# Swapping residues in an antibody Fv against D-alanyl carrier protein

The target is the D-alanyl carrier protein of Staphylococcus aureus: MEFREQVLNLLAEVAENDIVKENPDVEIFEEGIIDSFQTVGLLLEIQNKLDIEVSIMDFDRDEWATPNKIVEALEELR

The starting binder is an antibody Fv: VH: QVQLVQSGAEVKKPGSSVKVSCKASGGTFTNYYIHWVRQAPGQGLEWIGRIILKTGTTNYNQKFKGRATITADKSTSTAYMELSSLRSEDTAVYYCAREDFLETQAFDYWGQGTLVTVSS VL: QIQLTQSPSSLSASVGDRVTITCSASSSDVLLYWYQQKPGKAPKAWIYYTSNLQSGVPSRFSGSGSGTDYTLTISSLQPEDFATYYCQQIGGYTATFGGGTKVEIK

Binder residues are labelled HC (heavy chain) or LC (light chain) and numbered sequentially along each chain; residues without a chain label belong to the target. Every structure and outcome here is predicted, and none rests on a binding measurement.

The site has an acidic edge (Glu30, Glu31, Asp35), a middle formed by Phe29, Ser36, Thr39 and Arg61, and a hydrophobic side (Phe37, Val40, Leu44, Ile56, Met57). Initially, CDR-H2 meets the acidic edge, CDR-H3 the middle, and the light chain the hydrophobic side. Each variant is compared with the parent sequence, meaning the best design so far.

## Variant 1: HC F101V and LC Y93N

Replacing two aromatics with valine and asparagine sharply decreases predicted affinity. In the parent sequence, HC Phe101 in CDR-H3 lies against Phe29, Ser36 and Arg61, while LC Tyr93 in CDR-L3 meets Phe37. Losing both rings may remove too much packing, but the variant cannot be placed reliably.

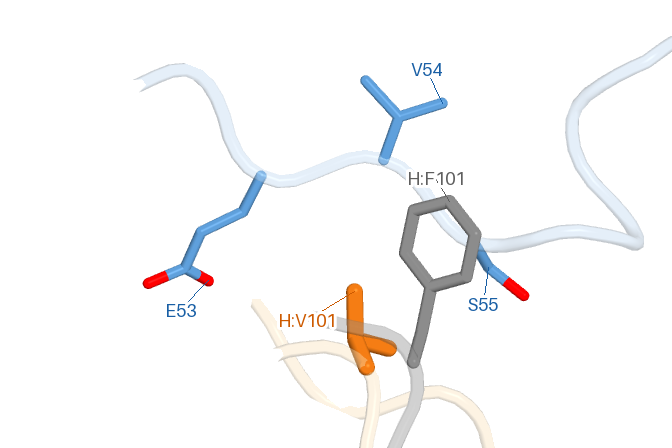
HC F101V near Glu53, Val54 and Ser55, with the old binder overlaid on the new pose (old side chain gray, new orange, target blue). Here and below, any dashes link polar atoms that lie close in one sampled model; the text counts only contacts that most of the models share.

## Variant 2: HC F101V, LC D29E and LC T94P

With the valine joined by a light-chain glutamate and proline, predicted affinity is essentially unchanged. HC Val101 keeps the Phe29 contact and a backbone hydrogen bond to Arg61, while both light-chain positions remain peripheral. New packing by HC Ile52 and HC Leu102 at the acidic edge may offset losses, including the salt bridge from HC Lys54 to Glu31.

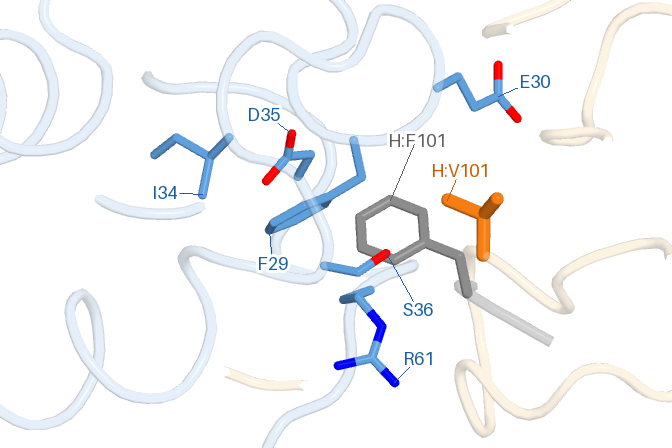
HC F101V among Phe29, Ser36 and Arg61.

## Variant 3: LC D29E and LC I90L

A large decrease in predicted affinity follows these two conservative swaps. LC Asp29 in CDR-L1 only grazes Val40 and Leu44, whereas LC Ile90 in CDR-L3 rests against Phe37. Leucine's different branching might disturb that fit, but there is no dependable pose to confirm it.

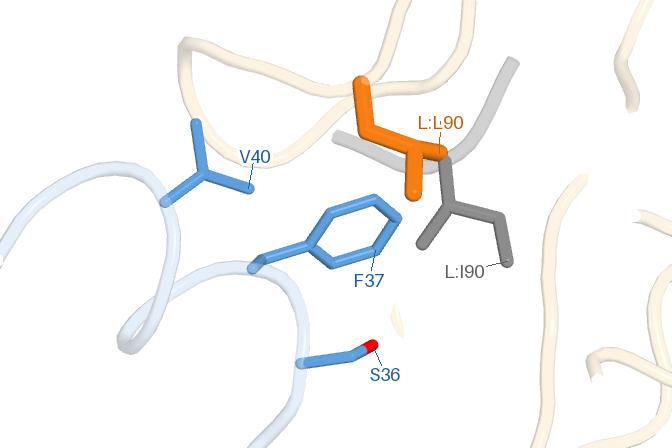
LC I90L beside Ser36, Phe37 and Val40.

## Variant 4: HC R50H

Swapping this CDR-H2 arginine for histidine greatly decreases predicted affinity. HC Arg50 forms a salt bridge with Asp35, hydrogen-bonds to Ser36 and touches Phe37. Histidine is shorter and mostly neutral, and the variant finds no convincing pose, suggesting that this parent sequence depends on arginine's reach or charge.

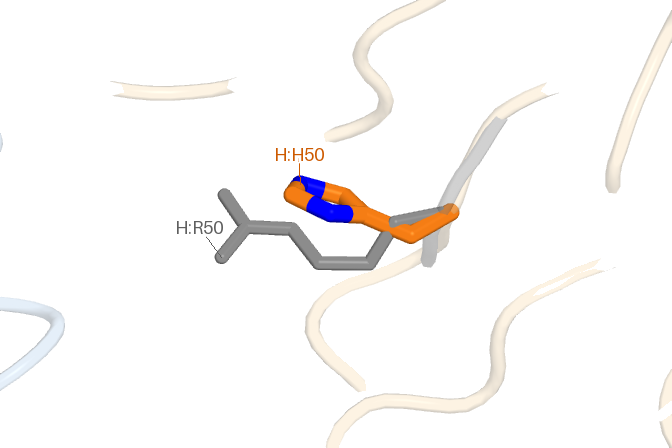
HC R50H, with the old binder overlaid on the new pose and no target residue close enough to draw.

## Variant 5: LC L31I

Predicted affinity holds about level when this CDR-L1 leucine becomes isoleucine. Either isomer covers Thr39, Val40 and Ile56, so the patch seems to accept both shapes. Elsewhere, HC Gln105 loses hydrogen bonds to Ser36 and Thr39, perhaps balanced by new heavy-chain packing.

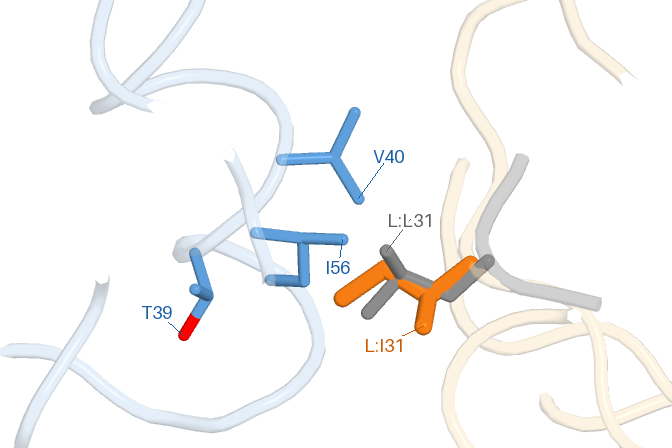
LC L31I against Thr39, Val40 and Ile56.

## Variant 6: HC F101E and LC G91L

Introducing glutamate and leucine together makes predicted affinity decrease steeply. The first puts a charge where a ring lies against Phe29; the second adds bulk at a glycine near Phe37. Either could be costly, and the uncertain pose cannot separate them.

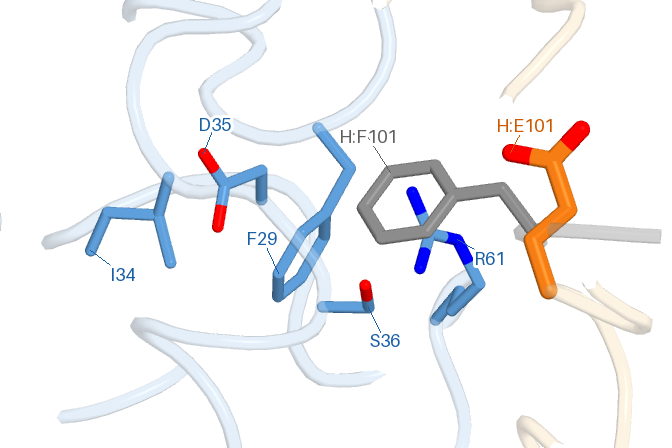
HC F101E near Phe29, Asp35 and Arg61.

## Variant 7: HC F101V

On its own, the valine swap probably decreases predicted affinity. The binder adopts a different pose, with HC Val101 meeting Gln47 and Glu53 instead of Phe29, Ser36 and Arg61. In this background, the large ring may help hold CDR-H3 at the original site.

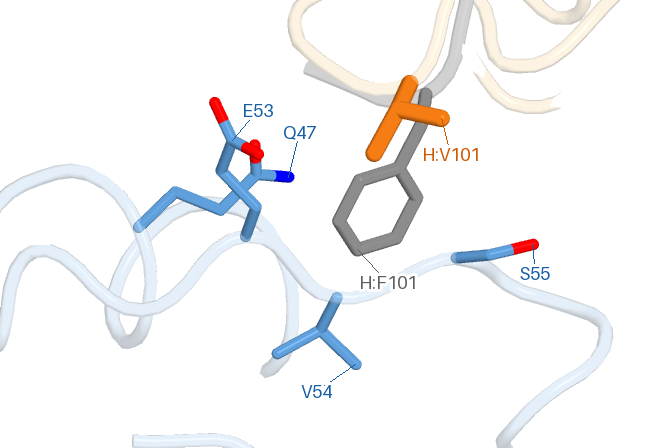
HC F101V near Gln47 and Glu53, with the old binder overlaid on the new pose.

## Variant 8: LC Y93V

Predicted affinity decreases when valine replaces this tyrosine. LC Tyr93 leans on Phe37, and a short side chain branched near the backbone may suit that contact or the loop poorly. No reliable pose shows what valine does.

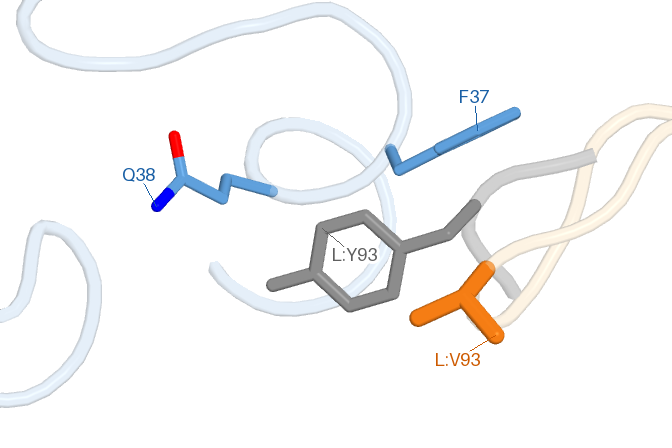
LC Y93V beside Phe37 and Gln38.

## Variant 9: LC G91L

The glycine-to-leucine swap alone produces a large decrease in predicted affinity. LC Gly91 only brushes Phe37, and the variant has no trustworthy pose. CDR-L3 may lack room for a side chain here, or need a backbone shape that glycine adopts easily.

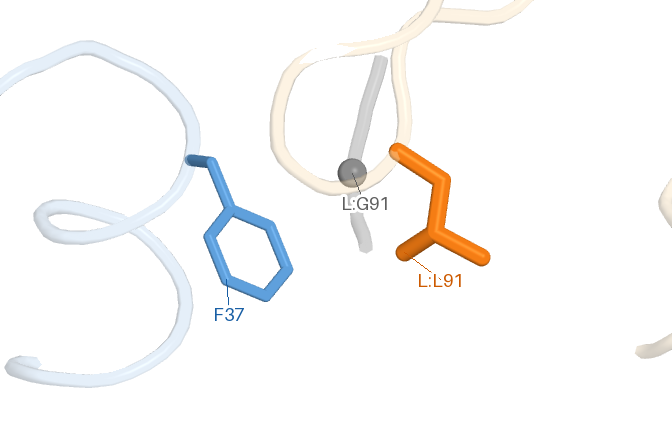
LC G91L next to Phe37.

## Variant 10: HC E103R and LC I90L

Pairing a CDR-H3 charge reversal with the leucine swap decreases predicted affinity. HC Glu103 makes a backbone hydrogen bond to Arg61, so an arginine here could bring like charges together. Packing between LC Ile90 and Phe37 may also be disturbed, and the pose is too uncertain to apportion the loss.

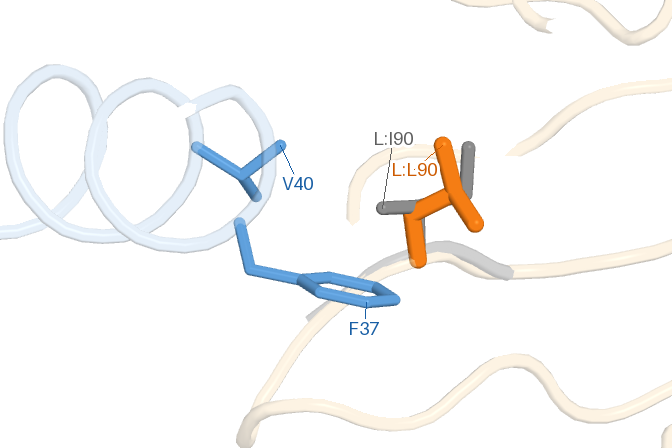
LC I90L near Phe37 and Val40, with the old binder overlaid on the new pose.

## Variant 11: LC D29E and LC Y93N

Combining glutamate in CDR-L1 with asparagine in CDR-L3 increases predicted affinity, and both swaps enter the parent sequence. LC Glu29, longer by a methylene, now packs against Leu44, while LC Asn93 only skims Phe37. The added reach may help, although LC D29E brings no gain in its earlier combinations, so the credit belongs to the pair.

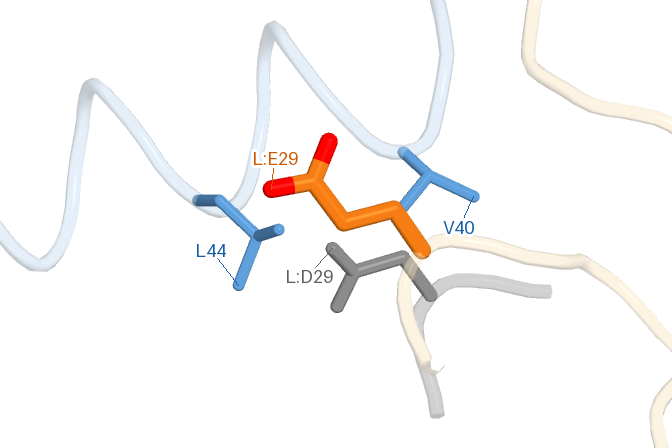
LC D29E beside Val40 and Leu44.

## Variant 12: HC F101V

In the updated parent sequence, the valine swap strongly decreases predicted affinity. Without the ring that spans Phe29, Ser36 and Arg61, no well-defined pose emerges. The new light-chain residues apparently cannot compensate.

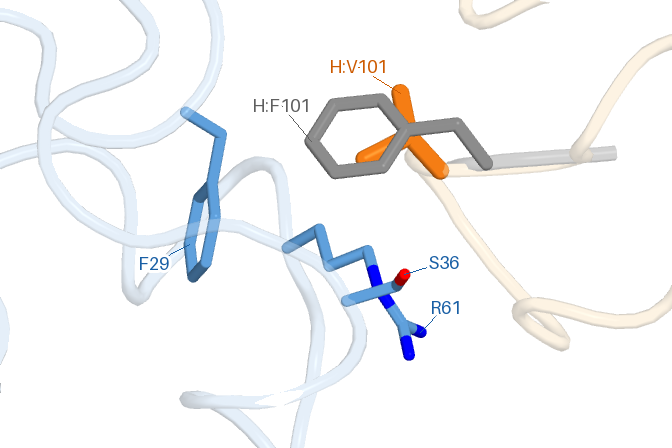
HC F101V with Phe29, Ser36 and Arg61.

## Variant 13: HC N31S and HC F101V

Predicted affinity decreases heavily when a CDR-H1 serine accompanies the valine. HC Asn31 makes only glancing contact with Glu30, and the variant's placement is unreliable. Since valine alone does similar damage, serine's own effect is unclear.

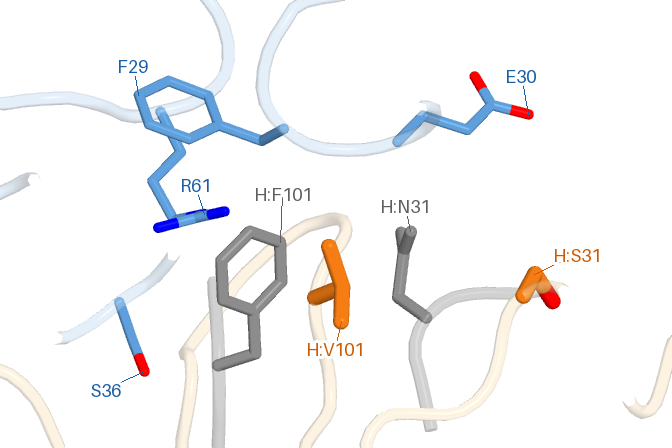
HC F101V and HC N31S near Phe29, Glu30, Ser36 and Arg61.

## Variant 14: HC F101V, LC I90L and LC T94P

With leucine and proline in CDR-L3 accompanying the valine, predicted affinity increases, and all three swaps are carried forward. HC Val101 retains Phe29 packing and the backbone hydrogen bond to Arg61, while LC Leu90 and LC Pro94 lightly touch Phe37. HC Tyr33 gains a hydrogen bond to the Phe29 backbone, and HC Arg50 loses its bond to Ser36.

Comparison with variant 12 shows that the light-chain pair makes the difference. Proline is also present when valine is tolerated in variant 2, so it may stiffen CDR-L3 helpfully, though it is never tested alone.

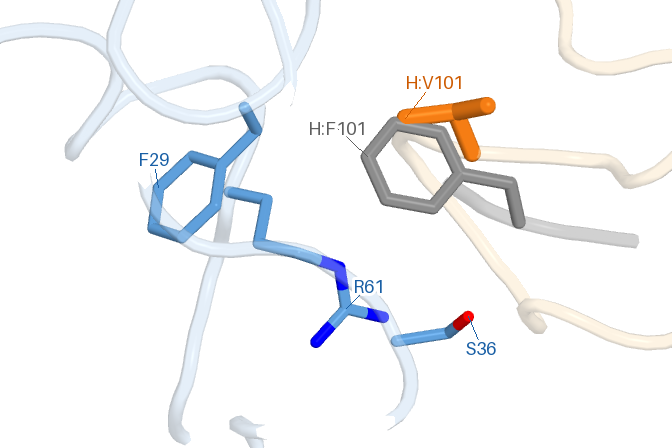
HC F101V beside Phe29, Ser36 and Arg61.

## Variant 15: HC L102R, LC V30I and LC N93F

Together, these three larger side chains sharply decrease predicted affinity. HC Leu102 lies against Glu30 and Arg61; its arginine replacement forms salt bridges with Glu27, Glu30 and Asp62 but approaches the positive Lys69. The light-chain positions keep similar contacts with Val40 and Phe37. Repulsion, the cost of stripping water from charges, or lost packing elsewhere may outweigh the bridges, but the contacts do not settle it.

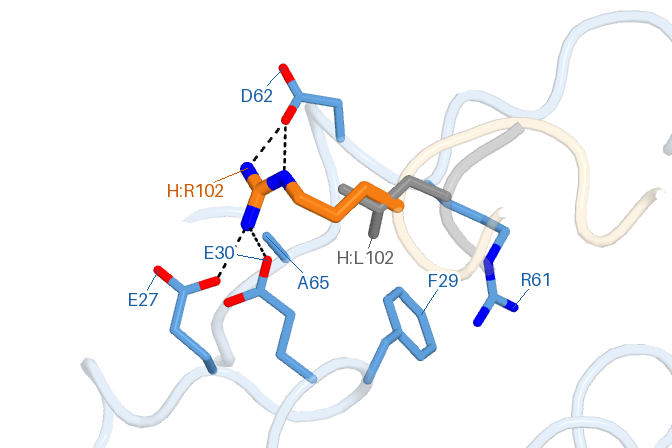
HC L102R among Glu27, Glu30, Arg61 and Asp62.

## Variant 16: HC T55K and HC T104D

Turning two threonines into charged residues brings a large decrease in predicted affinity. HC Thr55 in CDR-H2 sits against Glu31, and HC Thr104 in CDR-H3 grazes Arg61. Both new charges look complementary to those neighbours, yet no credible pose results, leaving the loss unexplained.

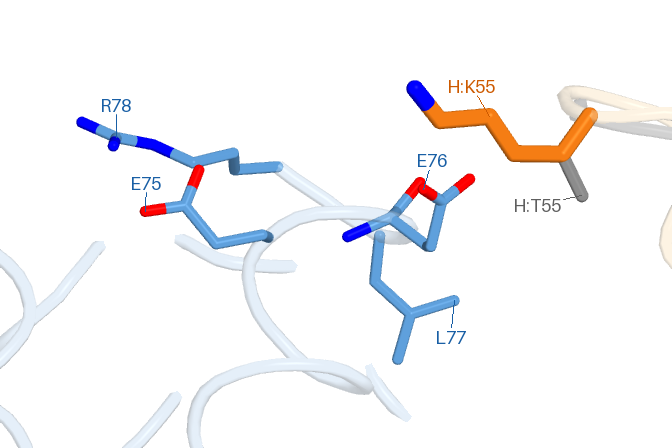
HC T55K near Glu75, Glu76 and Arg78, with the old binder overlaid on the new pose.

## Variant 17: HC E103G

Predicted affinity increases slightly when this glutamate becomes glycine, and the swap is kept. The backbone hydrogen bond to Arg61 survives, suggesting that the side chain is dispensable. HC Arg50 also loses its packing against Phe37. Glycine may let the loop relax, though no new contact explains the gain.

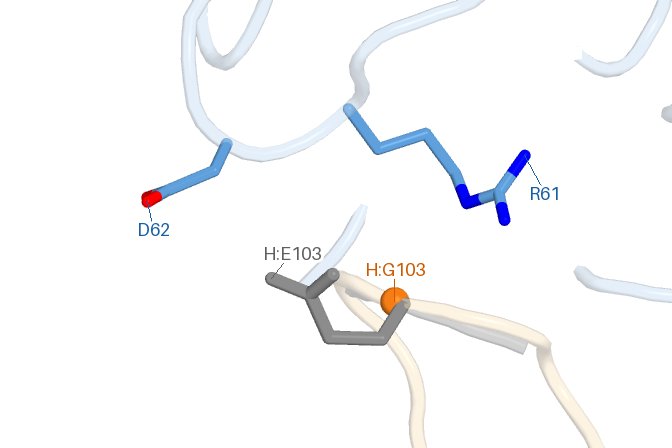
HC E103G beside Arg61 and Asp62.

## Variant 18: HC R50H

This time the histidine swap slightly increases predicted affinity and joins the parent sequence. The Asp35 salt bridge disappears, and HC His50 scarcely reaches Ser36 and Phe37. HC Gln105 gains a hydrogen bond to the Ser36 backbone and LC Leu90 settles against Phe37, although CDR-H3 loses some contact with Arg61. Unlike in variant 4, the arginine being replaced has already lost its Ser36 and Phe37 contacts, which may make it expendable.

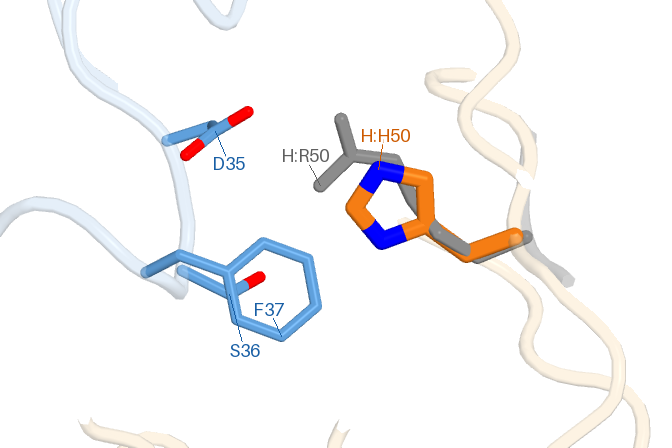
HC R50H near Asp35, Ser36 and Phe37.

## Variant 19: LC N93M

Exchanging asparagine for methionine leaves predicted affinity about the same. In this parent sequence LC Asn93 already rests against Phe37, and methionine does likewise, so greater hydrophobicity seems to add little. Asparagine stays.

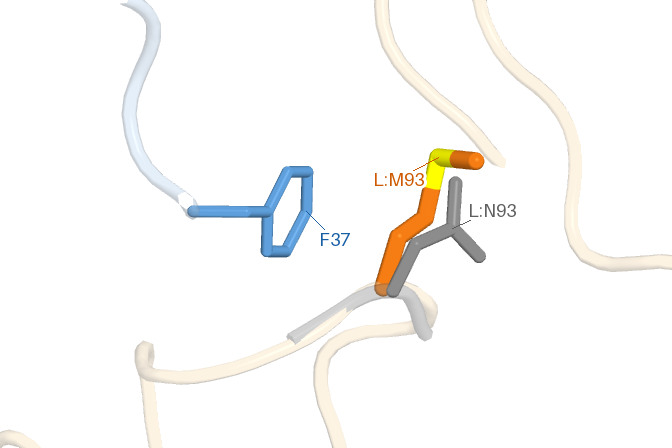
LC N93M against Phe37.

## The final design and what the target wants

Variant 18 is the best overall, with far higher predicted affinity than the start. It carries HC R50H, F101V and E103G, plus LC D29E, I90L, Y93N and T94P.

Its sequence is: VH: QVQLVQSGAEVKKPGSSVKVSCKASGGTFTNYYIHWVRQAPGQGLEWIGHIILKTGTTNYNQKFKGRATITADKSTSTAYMELSSLRSEDTAVYYCAREDVLGTQAFDYWGQGTLVTVSS VL: QIQLTQSPSSLSASVGDRVTITCSASSSEVLLYWYQQKPGKAPKAWIYYTSNLQSGVPSRFSGSGSGTDYTLTISSLQPEDFATYYCQQLGGNPATFGGGTKVEIK

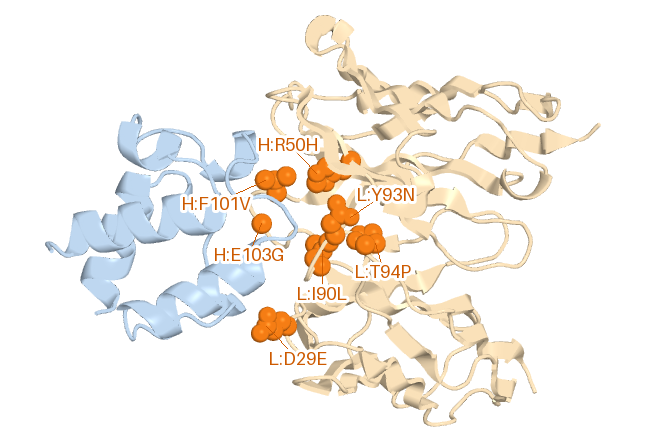
The final complex, with the target pale blue, the binder pale orange and side chains that differ from the start as orange spheres.

The predictions favor broad coverage of the hydrophobic side. HC Trp47, LC Leu90, LC Asn93 and LC Ala95 surround Phe37. Leucine or isoleucine at LC 31 covers Thr39, Val40 and Ile56, LC Tyr49 and LC Asn52 meet Met57, and the long LC Glu29 reaches Leu44.

In the middle, they favor hydrophobic residues at HC 101 and HC 102 against Phe29, supported by hydrogen bonds from HC Tyr33 to the Phe29 backbone, HC Glu99 to Ser36, and HC Gln105 to Ser36, Thr39 and Arg61. At the acidic edge, HC Ile52 and HC Thr55 supply packing while HC Lys54 pairs with Glu30.

The predictions disfavor bulk at LC Gly91, and every variant adding or reversing a CDR-H3 charge fares worse, though always alongside other swaps. Context matters too: valine at HC 101 is tolerated only in combinations containing LC Pro94, and histidine at HC 50 is favored only after the surrounding interface has changed.